# Reshaping a nanobody interface, mutant by mutant

The target was the gammaproteobacterial protein annotated as "Propeptide, PepSY and peptidase M4", or possibly one domain of it.

Target sequence: MQAKKAMLTALFLGTATLTAGAYADDVGPDQAMKLVQEGKVKSFEELNKAALDQHPNARIEETELEKEFGGYVYKVELRDQDNVQWDVELNAANGEVIRNERDD

Starting nanobody, numbered sequentially along the chain: QVQLAESGGGLVQAGGSLRLSCAASGRTSGIYAMGWFRQAPGKERDFVAGIYLQAGNIYYADSVKGRFTITRDNYKNTLYLQMDSLKPEDTAVYYCKGGVRTGSGSGRYYVWGQGTLVTVSS

This is the structural model for those sequences.
Amino acid sequence: MQAKKAMLTALFLGTATLTAGAYADDVGPDQAMKLVQEGKVKSFEELNKAALDQHPNARIEETELEKEFGGYVYKVELRDQDNVQWDVELNAANGEVIRNERDD
Amino acid sequence: QVQLAESGGGLVQAGGSLRLSCAASGRTSGIYAMGWFRQAPGKERDFVAGIYLQAGNIYYADSVKGRFTITRDNYKNTLYLQMDSLKPEDTAVYYCKGGVRTGSGSGRYYVWGQGTLVTVSS
Repeated sequence: MQAKKAMLTALFLGTATLTAGAYADDVGPDQAMKLVQEGKVKSFEELNKAALDQHPNARIEETELEKEFGGYVYKVELRDQDNVQWDVELNAANGEVIRNERDD
Repeated sequence: QVQLAESGGGLVQAGGSLRLSCAASGRTSGIYAMGWFRQAPGKERDFVAGIYLQAGNIYYADSVKGRFTITRDNYKNTLYLQMDSLKPEDTAVYYCKGGVRTGSGSGRYYVWGQGTLVTVSS
């Protein structure tokens, strides 16, 4: 358990206003941990590494797990050394990159 | 813009079959996923079946597993839902939904078709 890690907090608090309300497709922290434990999504360590591999010197600013079309998408906002923001989206079941775009 | 048009709905007796089609048109190159949802009277839209187009992952709601099959024709940009062993509780308006990537940020948007009615009589 590490309360100090902003990355873990960002997973649970990404779009924090949405975690307090009922919304159809966002996955809350308890359900996200269950999905990892059940093997339905990759570990967040693996998913974060897959995102950082796209931008090796970047840092993760936000993460979010979302259910759509029956599957799960892991969204990662990254900030690189040049202060450029990147949006990386992964198929959470297998870690494949769905999207990797500069956020201008 | 992407437009979706469903077809193939109708009246069928329990135990019967229907095939729904969802034709995508417009700027379809950005579509990353497609799926079927349904809405019974007085209820919210519920997920039925979906596919992520690049990886090919297919998902079904528990209530339709083994009875419904999703397939796709890439040349026609058309998603199909084969519905077998239909039950009265499958009665609903069936909607096609598409997920479309934009060219910037984490931006994506969803597009819905207008729906096609499926009525299953006992």

All structures and binding effects here were inferred by computation, not observed in experiments.

## The CDR loops and the target's charged strands

The first mutant, Y52H with R108W, seemed to bind about as well as the starting design when modelled with the target, so the start remained the template. In CDR2, histidine gave up tyrosine's contacts with target F69 and V73. In CDR3, tryptophan traded arginine's salt bridges to target E66, E68 and E89 for contact with K4. The binder shifted and its R101 paired with E89, perhaps compensating.

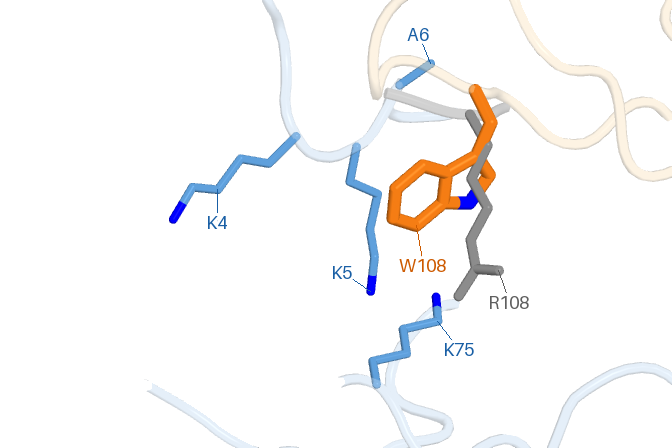
R108W near target K4 and K75, with the old side chain gray, the new one orange and target residues blue. Throughout, dashed lines are the polar contacts of just the one model drawn; the text follows the consensus of the predictions, so the two can differ.

A55N with R108K increased predicted affinity, and this mutant became the template. In a shifted pose, lysine kept the salt bridges to target E66 and E68, while binder R101 took over E89. CDR2's N55 brushed target E96 and I98, where alanine had no consistent partner. Either substitution could have been responsible.

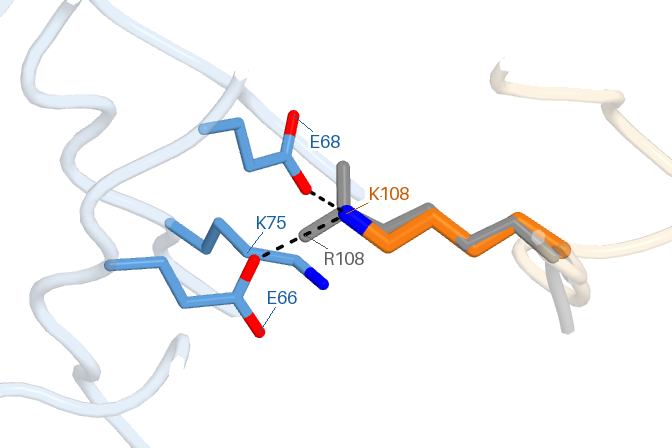
R108K beside target E66, E68 and K75.

R101S left predicted binding flat and was not kept. Serine removed a positive CDR3 charge from beside target R99 and hydrogen-bonded to E101, but gave up the E89 salt bridge, which passed to binder K108. Binder G105 and S106 also lost hydrogen bonds, so gains and losses may have cancelled.

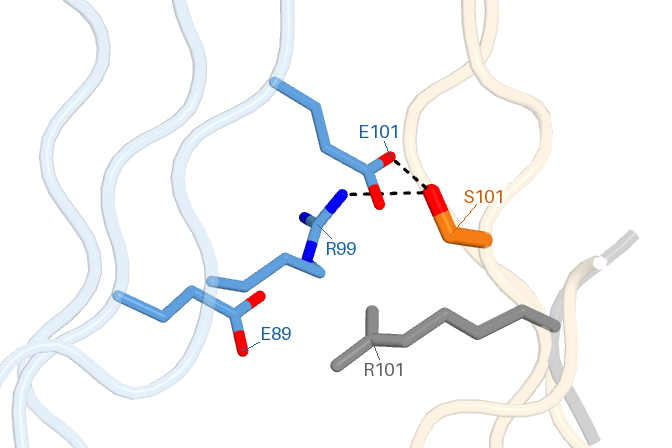
R101S with target E89, R99 and E101.

## Around target F69

The A33L mutant appeared to be a weaker binder in the model. CDR1's A33 lay against F69, which projects from a target loop. Leucine yielded no reliable pose, possibly because there was little room beside the ring.

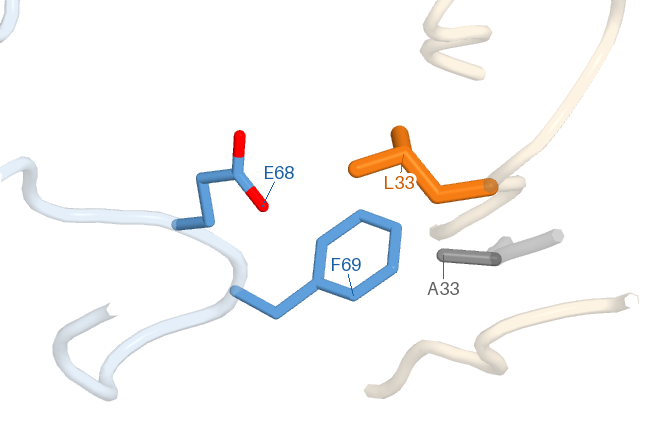
A33L next to target E68 and F69.

With A33S and K108N, predicted affinity fell far below the template's. Serine put a polar group where alanine had met target F69, and asparagine removed the charge that paired with E66 and E68. Either could have hurt, and the complex was too uncertain to show which.

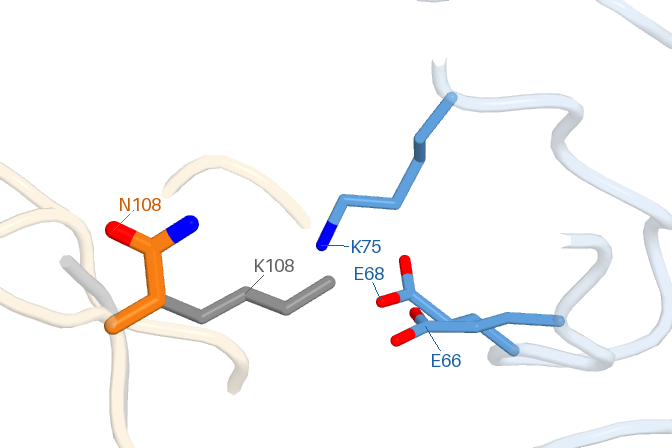
K108N on the earlier pose, near target E66, E68 and K75.

G50L with Y52A sent predicted binding sharply down, with no dependable pose. In CDR2, G50 had grazed target F69, while Y52 had rested on it and hydrogen-bonded to the E68 backbone. Leucine may have crowded a spot suited to glycine, though its effect could not be separated from the loss of tyrosine.

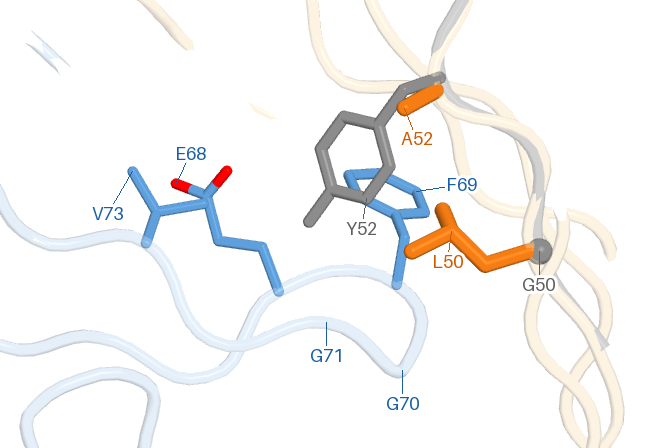
G50L and Y52A on the earlier pose, by target E68 to G71 and V73.

The G35N and G98R mutant was modelled as a far weaker binder. Both glycines, in CDR1 and CDR3 respectively, had lightly touched target F69. No trustworthy pose emerged, but larger polar side chains plausibly took space the hydrophobic ring needed.

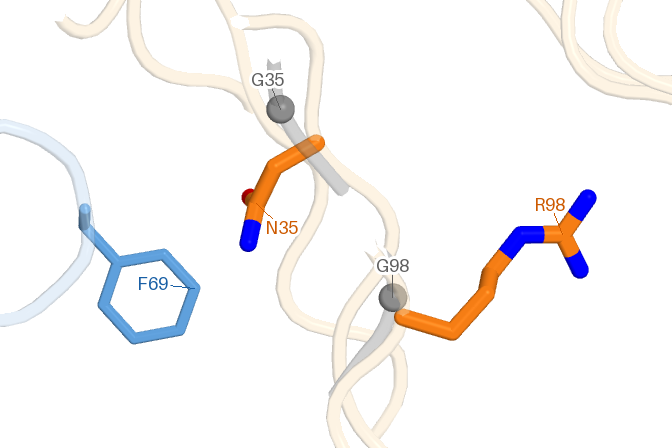
G35N and G98R around target F69.

## CDR2 and its neighbors

Y52N greatly increased predicted affinity and joined the template. Asparagine gave up tyrosine's contact with target F69 and its hydrogen bond to the E68 backbone, only skimming I98. Binder Q54 settled against I98, while binder S106 lost its hold on D87. These contacts did not explain so large a gain.

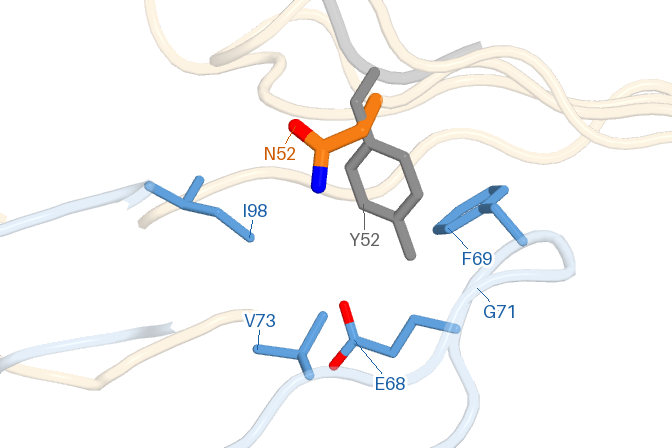
Y52N with target E68, F69, G71, V73 and I98.

Y59L with K108R took predicted binding steeply down and left the pose unresolved. CDR2's Y59 had covered target G70 and G71, whose exposed backbone suits a flat ring. Arginine preserved the charge at 108 and had been accommodated in the starting design, making leucine the likelier, though unproven, cause.

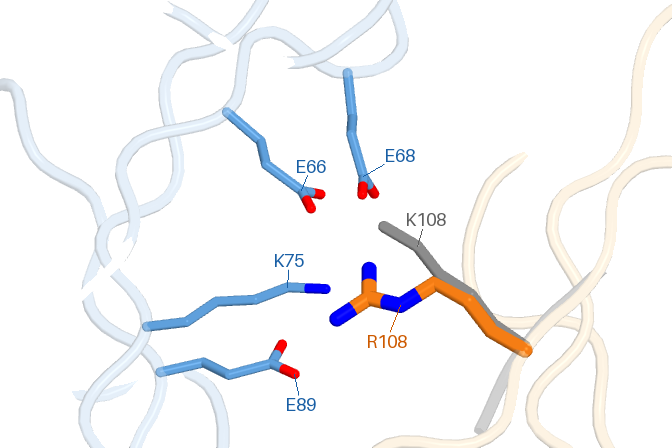
K108R on the earlier pose, near target E66, E68, K75 and E89.

Modelled with the target, the Y32N and N52M mutant looked much weaker. Methionine and the binder's framework residue F37 both reached target F69. However, CDR1's N32 lost tyrosine's contact and hydrogen bond with target E68, and CDR3's Y110 lost its bond to E68 too. The extra hydrophobic contact apparently could not make up for this.

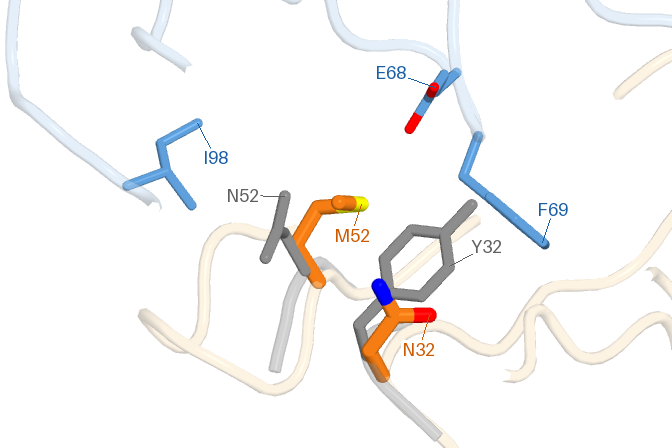
Y32N and N52M near target E68, F69 and I98.

A33L, now on the template carrying N52, decreased predicted affinity severely. Replacing the alanine against target F69 again left no credible pose, suggesting that a smaller residue at 52 had not made room for leucine.

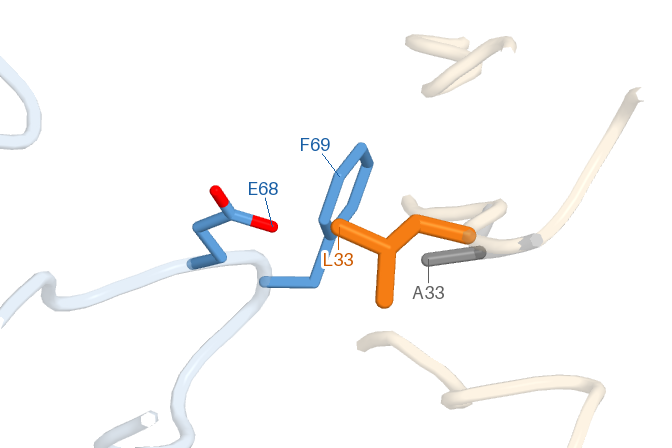
A33L on the earlier pose, beside target E68 and F69.

N52W with R101S raised predicted binding greatly, and both entered the template. Where asparagine had only skimmed target I98, tryptophan spread across E68, G71, V73, N91 and I98 and hydrogen-bonded to the E68 backbone. Its broad ring, with an NH donor, suits such a partly hydrophobic surface. S101 exchanged arginine's position by target E89 and R99 for a hydrogen bond to the I98 backbone.

The pose shifted, bringing binder Y32 and F37 against F69, while K108 let go of E66. R101S alone had been neutral, which points toward tryptophan, but that was on a different template.

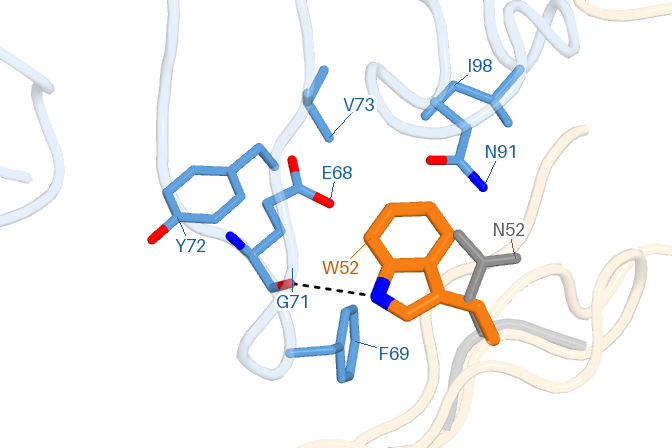
N52W among target E68, F69, G71, V73, N91 and I98.

## The rim of the interface

The G105N mutant seemed no different as a binder in the model and was not kept. CDR3's G105 had formed a backbone-to-backbone hydrogen bond with target N100. Asparagine only brushed N100 and E101, but neighboring binder S106 picked up that kind of bond to N100, probably an even trade.

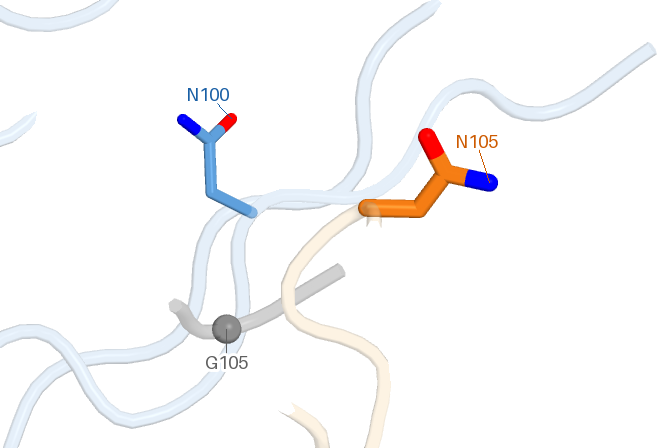
G105N beside target N100.

With G50Y and N57L, predicted affinity dropped far below the template's. These CDR2 positions had made only slight contact with target F69 and A93, respectively. The pose became unreliable, consistent again with crowding at 50, although N57L may have contributed.

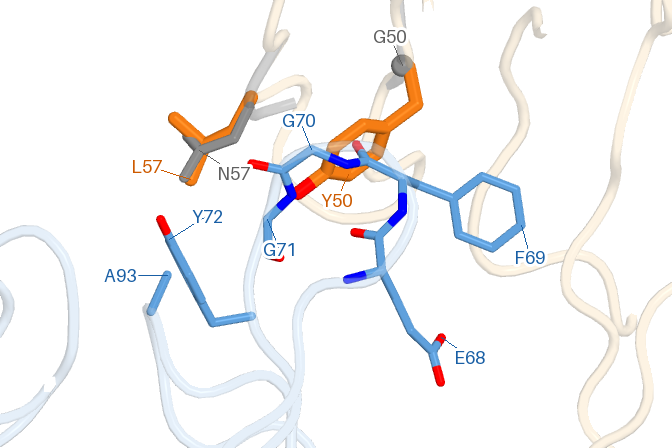
G50Y and N57L on the earlier pose, near target E68 to Y72 and A93.

Y59H with K108Q lowered predicted binding. Histidine still covered target G70 and G71 and added a hydrogen bond to the G70 backbone, but neutral glutamine lost lysine's salt bridges to E68 and E89. As the binder shifted, it gained hydrogen bonds to target R99 and E101 but lost those from W52 to E68 and G105 to N100, apparently a poor exchange.

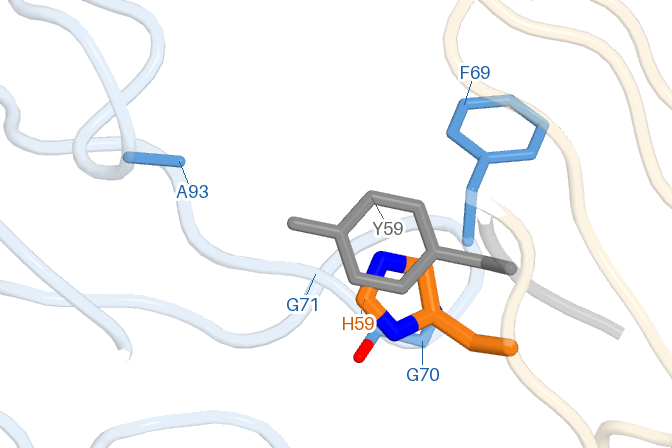
Y59H by target F69, G70, G71 and A93.

The N55R and Y59Q mutant also came out weaker in the model. Arginine reached target E96, where asparagine had grazed N91, A93 and N94, and glutamine stayed over G70 and G71. The pose moved, however, pulling binder Y32 and F37 off F69 and breaking W52's bond to the E68 backbone. Those central losses may have outweighed gains at the edge.

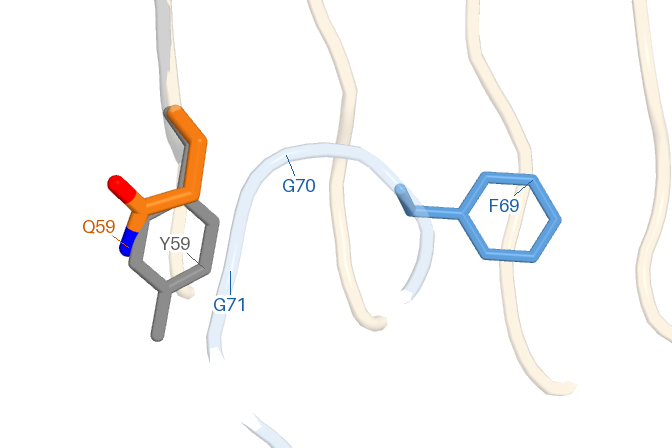
Y59Q over target F69, G70 and G71.

A33P with K108R greatly decreased predicted affinity, leaving no convincing pose. Proline replaced the alanine against target F69 and may have distorted the binder's backbone. Arginine kept the charge that had paired with target E68 and E89. Earlier losses at 33 cast suspicion on proline, but this mutant did not isolate it.

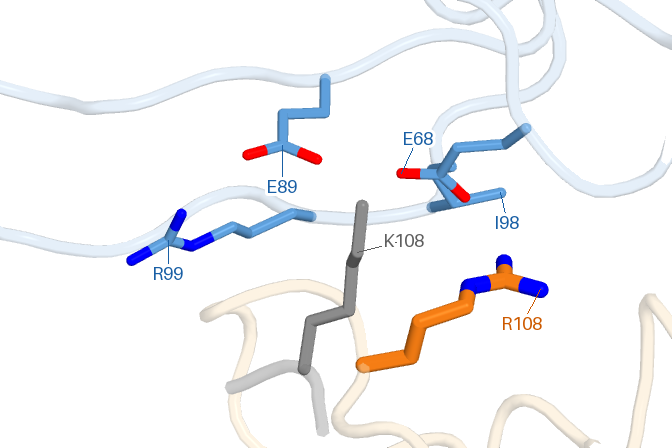
K108R on the earlier pose, with target E68, E89, I98 and R99.

## The whole interface

The best design carried Y52W, A55N, R101S and R108K. It was predicted to bind far better than the start, and its interface was modelled with confidence.

Final nanobody: QVQLAESGGGLVQAGGSLRLSCAASGRTSGIYAMGWFRQAPGKERDFVAGIWLQNGNIYYADSVKGRFTITRDNYKNTLYLQMDSLKPEDTAVYYCKGGVSTGSGSGKYYVWGQGTLVTVSS

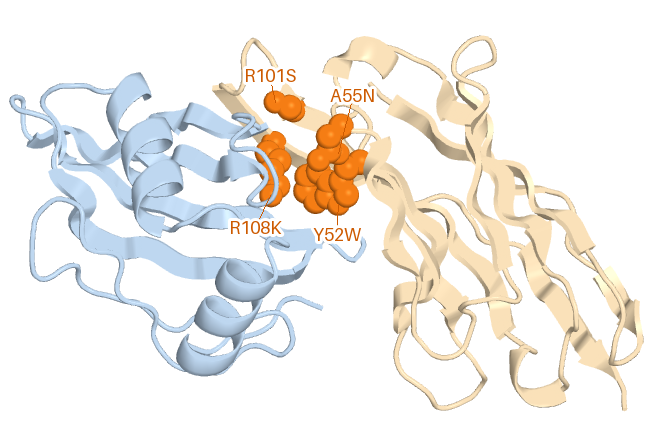
The final complex, with the target pale blue, the binder pale orange and the side chains that differ from the start as orange spheres.

The predictions favored a snug pocket for target F69, lined by binder Y32, A33, F37, F47, K97 and Y110. The small residues around it were best left alone: every mutant that changed A33, G35, G50 or G98 fared worse, though only A33L was tested by itself.

Beside the pocket, the models favored tyrosines at binder 32 and 110 to hydrogen-bond with target E68, tyrosine at 59 over the target's glycines, and lysine at 108 to pair with E68 and E89, although that charge was never removed in isolation. Tryptophan at 52 served the best design by spanning the surface from E68 to I98, but asparagine also beat tyrosine, so size alone was no guide. CDR3 added hydrogen bonds to the target backbone at I98 and N100, through serine at 101 and a more tolerant position 105.

Above all, the predictions argued against crowding F69, or gaining contacts at the rim at the cost of the hold on F69 and E68.